# Side-chain changes in a minibinder against GDP-mannose pyrophosphatase

The starting design is a helical minibinder of 76 residues, set against strands, loops and a short helix of GDP-mannose pyrophosphatase from Bradyrhizobium.

Target sequence: MAIAVPLTRENNVILVRQYKHGVQAITLEFPAGTFQSESPVTAAARELEEETGYSPSDMIDLGTCFDDSTKNSNLVHIFLASGCVLTGRQRLDELEEASGVEVVLMSLQEVIKALVDGGIKSMASVAAGYKALRAIGA

Starting binder: SMSEEEFEDLAKKAFRRYGLDPDNEEQVKKAKEEYEEYKEYLEEESKDVYESFSESQRKLARRNLIAESARRVKSQ

Predicted complex (target, then binder):
């Protein structure tokens, strides 16, 4: 899995809201996906662009975590995606319909609150969020 | 609830996202079967959760289940 914590130049954070059948809840997560033959950084940027329509100006490697060290050897590759801008003429409603997600912009303070109080609950997103906040000095 | 036409429109968009042929009738039928199983489980076995959703949240849930059904068809 590759995951990006995406920042705009105004320091807003781009997240996706979606229904997750495994937990039967509406979740708030950072853009992420699986990949096969591409590099993890390319996959993270691609998933960000495909789910939200934003393209990063830079990708900073924040390292990896194990997905579930008891059950598998899969890694979660974590990136800070900086300087994100909305690119192309893709309609946001069409992107959201194709991906089944809703694009959400939050301030850094709103993200910090959501990480602390459980508004963001997926382990991969929690790890990525705290790593990104540490990397930017927040 | 979702009409047949609404399902097909959303499923085609999801198929294009995952690199599947949106006119592959067999795969679209399989995706619909997967979606109906997800939907039935959510609406019947988790009724209290589903009833707690707003209409916009129910719409988001249906969109996600269609996209997930397409992703599972691709992985098979």

The binder's fourth helix supplies much of the interface. Its Ala61, Asn64 and Leu65 gather around target Tyr19, joined by Leu42 from helix 2 and Phe53 from a loop, while its Leu60 lies across target Arg17, Gln18 and Ile26. On the flanks, binder Tyr38 and Tyr41 meet target His21, and helix 1 reaches target Glu97, Ala98 and Ser99.

All structures and binding outcomes here come from computer prediction, not from laboratory measurement. Each variant changes the binder and is compared with the baseline, the best design so far.

## Alanine 61 to glutamine

With glutamine here, predicted affinity decreases. Binder Ala61 rests against target Tyr19, where a longer, polar side chain may not fit. The variant cannot be placed reliably on the target, so crowding is only an inference.

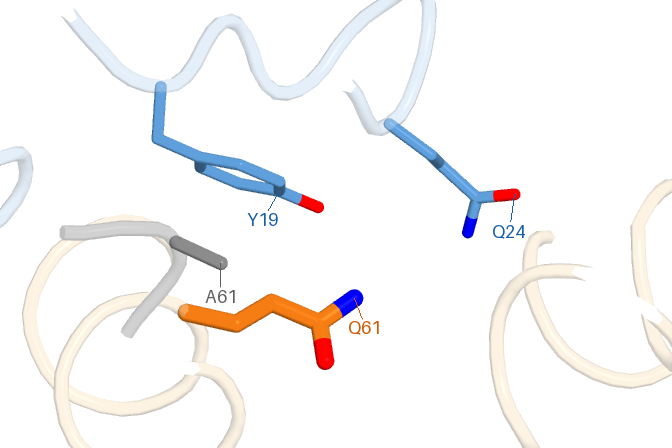
Alanine 61 to glutamine near target Tyr19 and Gln24, with the old side chain gray, the new one orange and target residues blue. In every panel, a dashed line is a polar contact in that particular model; the discussion ignores those that don't recur across predictions.

## Alanine 61 to glycine and leucine 65 to methionine

This pair comes out behind in the prediction. Both original residues touch target Tyr19, and Leu65 also meets target His21. The new contacts are uncertain, but glycine removes a methyl group and tends to loosen helices, while methionine is more flexible than leucine. Either could be responsible.

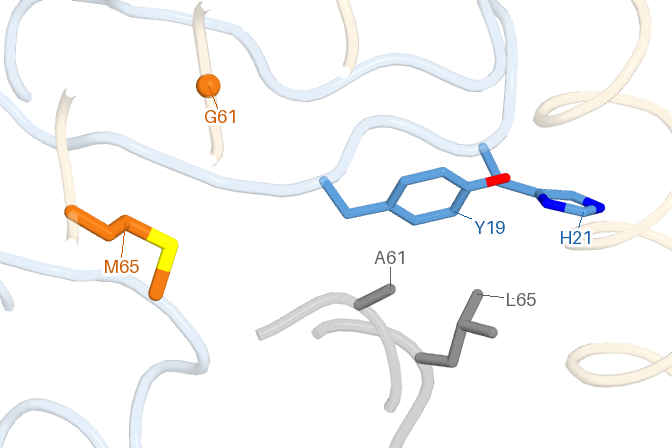
Alanine 61 to glycine and leucine 65 to methionine, overlaid on the baseline pose beside target Tyr19 and His21.

## Leucine 60 to methionine and leucine 65 to lysine

The variant is expected to be a weaker binder. The two leucines give helix 4 a nonpolar face toward target Ile26 and Tyr19. No dependable complex emerges, perhaps because methionine fits differently or lysine brings charge into that face.

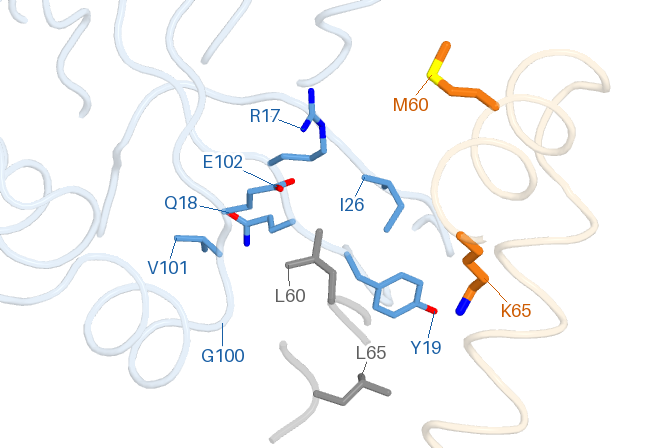
Leucine 60 to methionine and leucine 65 to lysine, overlaid on the baseline pose near target Tyr19 and Ile26.

## Leucine 42 to isoleucine and leucine 60 to tryptophan

The calculation disfavors these changes and leaves the binder's position uncertain. Both preserve hydrophobic character, which suggests that shape matters: isoleucine moves the branch point of a residue touching target Tyr19, and tryptophan adds bulk where leucine met target Ile26.

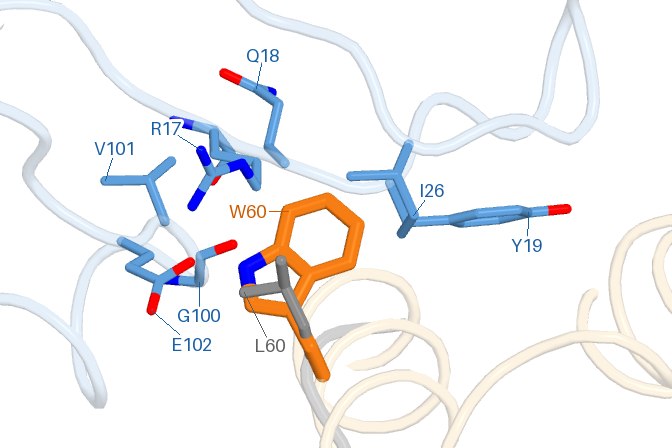
Leucine 60 to tryptophan, overlaid on the baseline pose near target Arg17, Gln18 and Ile26.

## Lysine 13 to glutamate and leucine 42 to aspartate

Predicted affinity is lower for this pair. Binder Lys13, in helix 1, forms a salt bridge with target Glu97, which glutamate would probably repel. Aspartate replaces a nonpolar neighbor of target Tyr19 with a charge. Neither explanation can be checked, since the variant has no reliable placement.

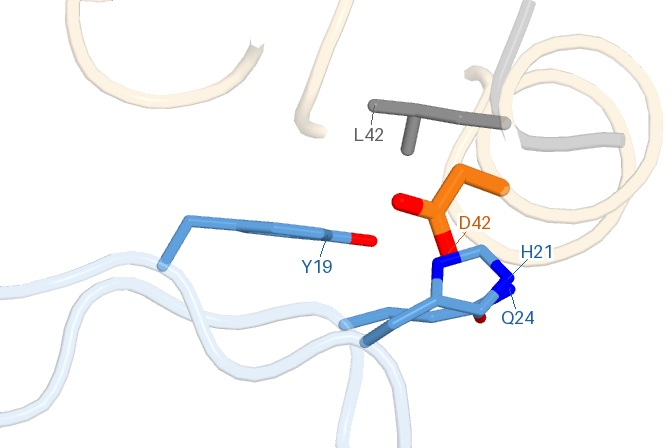
Leucine 42 to aspartate, overlaid on the baseline pose near target Tyr19, His21 and Gln24.

## Serine 54 to aspartate and glutamine 57 to aspartate

Predicted affinity increases, and both changes enter the baseline. In helix 4, Asp57 keeps glutamine's contact with target Ile26 and adds a salt bridge to target Arg17. Loop position 54 has no lasting target contact before or after. Elsewhere, the binder's own Arg17 gains a salt bridge to target Glu50 and a hydrogen bond to target Ser99. Charge pairing is a plausible cause, although neither change is tested alone.

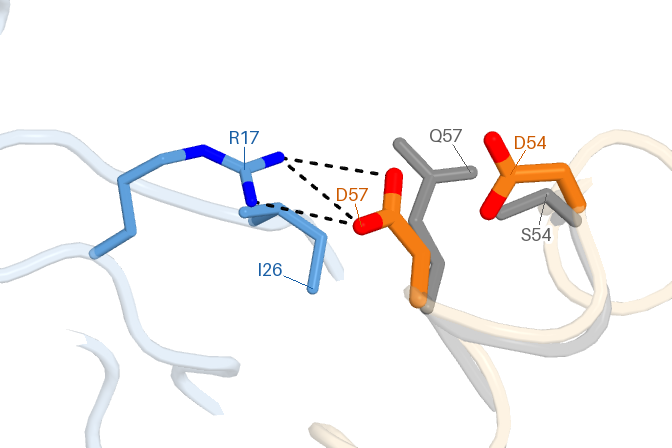
Serine 54 to aspartate and glutamine 57 to aspartate, with target Arg17 and Ile26.

## Asparagine 64 to serine

Serine comes out far ahead in the prediction and is carried forward. Like asparagine, it touches target Tyr19 and hydrogen-bonds to its backbone, but it also bonds to the backbone of target Gly100. A compact hydroxyl side chain seems well suited to linking these two stretches of the target. The gain comes even though binder Arg63 loses its salt bridge to target Glu97 and binder Leu65 leaves target His21.

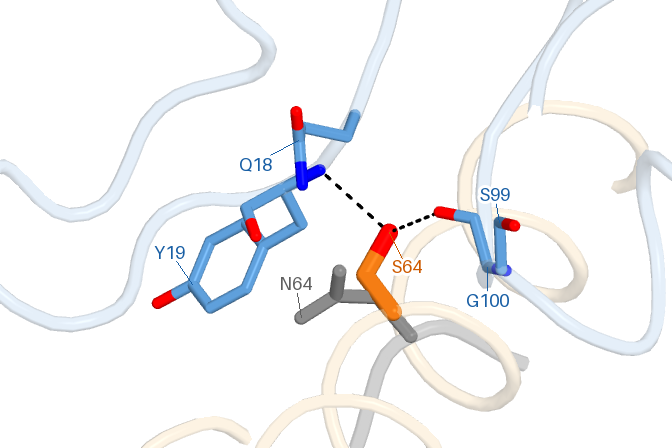
Asparagine 64 to serine among target Gln18, Tyr19, Ser99 and Gly100.

## Alanine 14 to tyrosine and leucine 42 to phenylalanine

Predicted affinity decreases sharply. In helix 1, Ala14 only grazes target Ala98, whereas tyrosine lies along target Ala98 to Gly100 and hydrogen-bonds to the backbone of Glu97 and Gly100. Phe42 keeps leucine's contact with target Tyr19, and binder Lys13 loses contact with target Ala98. The contacts do not readily explain so large a loss, though either ring might strain the fit.

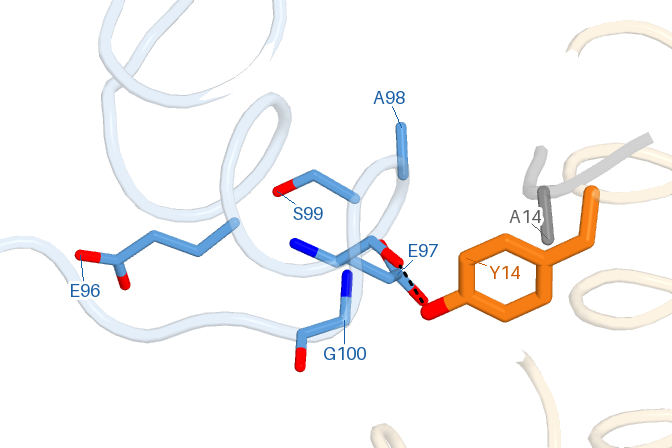
Alanine 14 to tyrosine beside target Glu96 through Gly100.

## Leucine 60 to phenylalanine and leucine 65 to lysine

This variant is expected to be a much weaker binder. Baseline Leu60 now reaches target Val101 and Glu102 as well as its original partners, and Leu65 still touches target Tyr19. A rigid ring or a partly buried charge could disrupt this arrangement, but the modelled complex is too uncertain to tell.

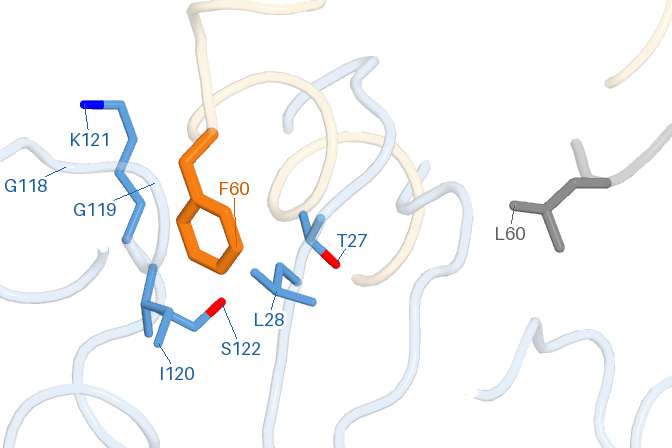
Leucine 60 to phenylalanine, overlaid on the baseline pose, with target Thr27, Leu28 and Gly118 through Ser122.

## Alanine 11 to leucine and arginine 62 to tyrosine

The calculation favors this pair, which joins the baseline. Neither position, in helices 1 and 4 respectively, holds a target contact before or after, although binder Tyr41 now leans against target Gln24. Better packing within the binder is possible, but the contacts leave the cause open.

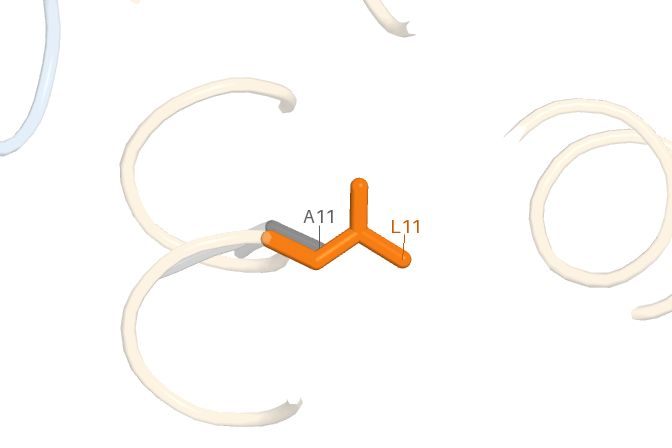
Alanine 11 to leucine, with no target residue near enough to draw.

## Tyrosine 18 to methionine

With methionine, predicted affinity is far lower and the binder's placement becomes unreliable. Binder Tyr18 only brushes target Ala98 and Ser99, too little to explain the result. Its ring may instead help hold helix 1 in position.

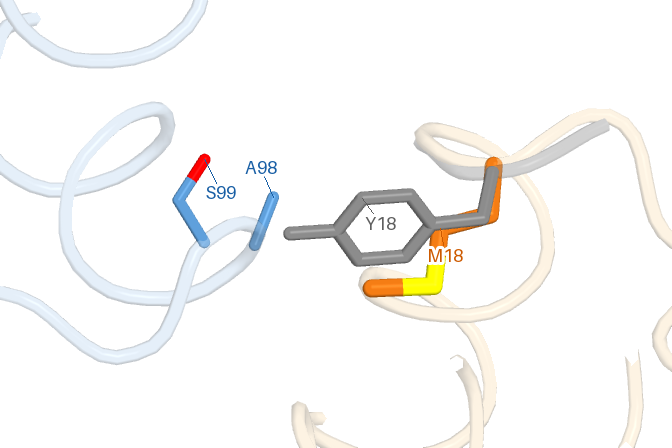
Tyrosine 18 to methionine, overlaid on the baseline pose near target Ala98 and Ser99.

## Arginine 17 to lysine and valine 49 to serine

These changes come out far behind in the prediction, with no trustworthy complex. Binder Arg17 forms salt bridges with target Glu47 and Glu50 and a hydrogen bond with target Ser99. Lysine keeps the charge but lacks the broad guanidinium group that can serve several partners. Binder Val49 hardly reaches target Gln24, yet serine could also contribute by destabilizing helix 3.

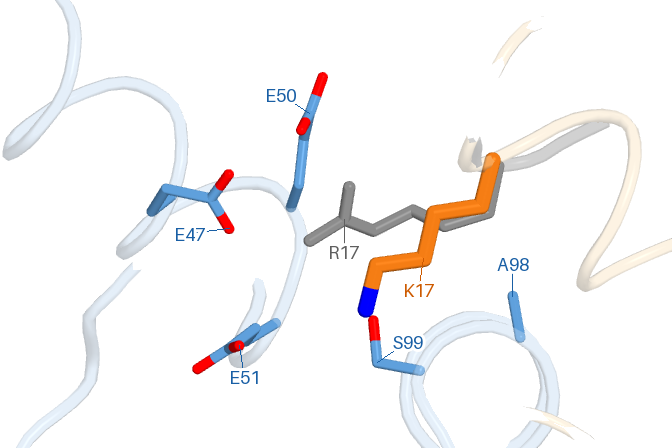
Arginine 17 to lysine, overlaid on the baseline pose near target Glu47, Glu50, Glu51 and Ser99.

## Leucine 10 to phenylalanine and leucine 60 to aspartate

The pair is strongly disfavored by the calculation. Binder Leu10, in helix 1, rests against target Glu97, while Leu60 touches target Ile26, Val101 and Glu102, among others. The new geometry is unresolved. Aspartate would seem ill suited to such nonpolar and acidic neighbors, but phenylalanine may share the blame.

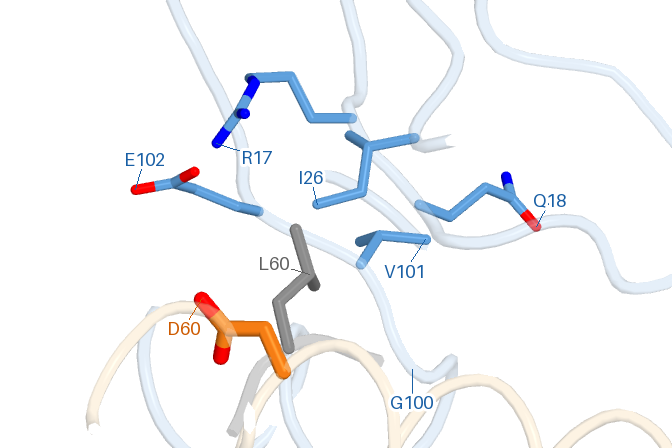
Leucine 60 to aspartate, overlaid on the baseline pose near target Ile26, Val101 and Glu102.

## Serine 46 to aspartate and arginine 71 to phenylalanine

Predicted affinity is lower than the baseline's. Loop residue Asp46 retains serine's hydrogen bond to target Gln24 and adds packing there, while binder Tyr41 switches from packing to hydrogen bonding with that glutamine. In helix 4, position 71 trades faint contact with target Gln18 and Ser99 for faint contact with target Thr34. These small shifts offer no clear explanation.

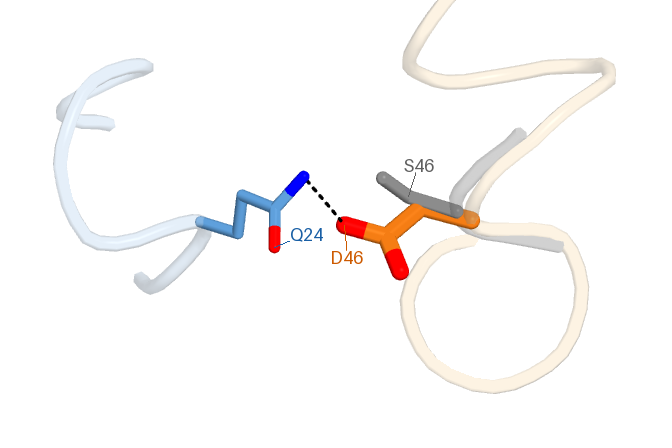
Serine 46 to aspartate beside target Gln24.

## Arginine 58 to lysine

Predicted affinity is essentially unchanged, so the baseline keeps arginine. Neither side chain consistently reaches the target from this helix 4 position, and both are positive, which may explain the tolerance.

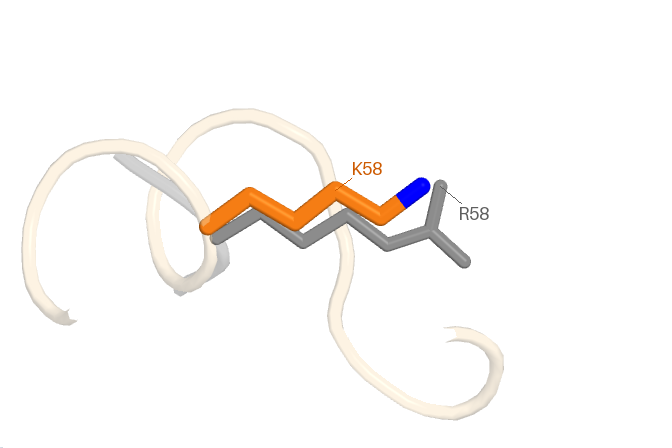
Arginine 58 to lysine, with no target residue close enough to show.

## Glutamate 34 to isoleucine

The isoleucine variant is expected to be a stronger binder and becomes the baseline. Neither residue engages the target steadily from this site in helix 2, but binder Arg63 gains a hydrogen bond to the backbone of target Glu96. The benefit is presumably indirect, perhaps through the binder's own packing.

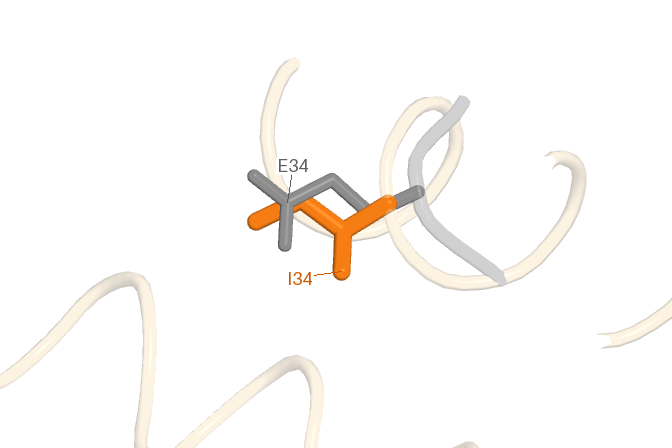
Glutamate 34 to isoleucine, with no target residue within drawing range.

## Serine 64 to asparagine

Predicted affinity decreases greatly with asparagine restored, so serine stays. Asparagine keeps the backbone hydrogen bond to target Tyr19 but loses the one to target Gly100, along with contact with target Gln18. This reversal supports the inference that linking the two backbone segments matters.

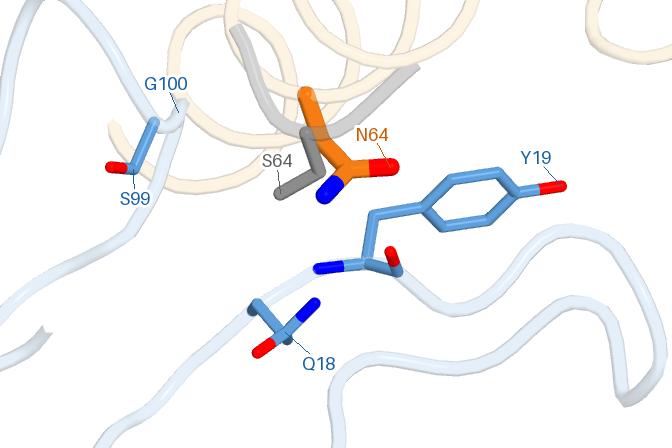
Serine 64 to asparagine among target Gln18, Tyr19, Ser99 and Gly100.

## The resulting design and what the target favors

The best design overall: SMSEEEFEDLLKKAFRRYGLDPDNEEQVKKAKEIYEEYKEYLEEESKDVYESFDESDRKLAYRSLIAESARRVKSQ

It carries alanine 11 to leucine, glutamate 34 to isoleucine, serine 54 to aspartate, glutamine 57 to aspartate, arginine 62 to tyrosine and asparagine 64 to serine. Its interface is modelled with confidence, and its predicted affinity is far higher than that of the starting design.

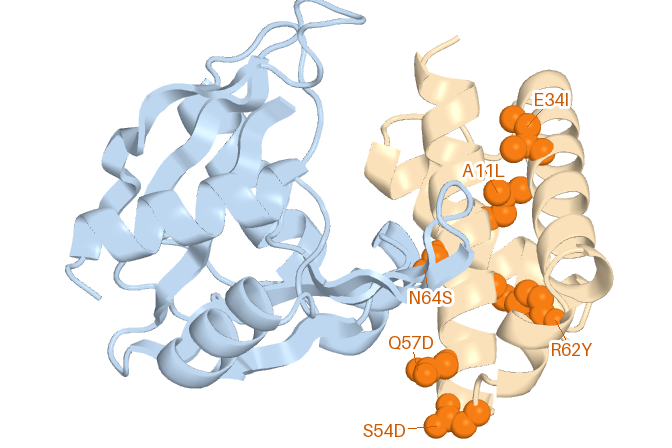
The final complex, with the target pale blue, the binder pale orange and side chains that differ from the start as orange spheres.

The predictions favor a closely fitted nonpolar surface over target Tyr19 and Ile26, built from binder Leu42, Phe53, Leu60, Ala61 and Leu65. Their clearest preference is for a small hydrogen-bonding serine at binder position 64, linking the backbones of target Tyr19 and Gly100.

Around this center, the favored designs pair opposite charges: binder Asp57 with target Arg17, binder Lys13 with target Glu97, and binder Arg17 with target Glu47, Glu50 and Glu51. The calculation also prefers binder Tyr18, Ile34 and the combination of Leu11 and Tyr62, despite their having little or no target contact.

The predictions argue against asparagine at binder position 64, glutamine at 61 and methionine at 18. They also discourage bulk, charge or altered shape at binder positions 42, 60 and 65, although that evidence comes entirely from paired changes. Added contacts alone do not ensure higher predicted affinity.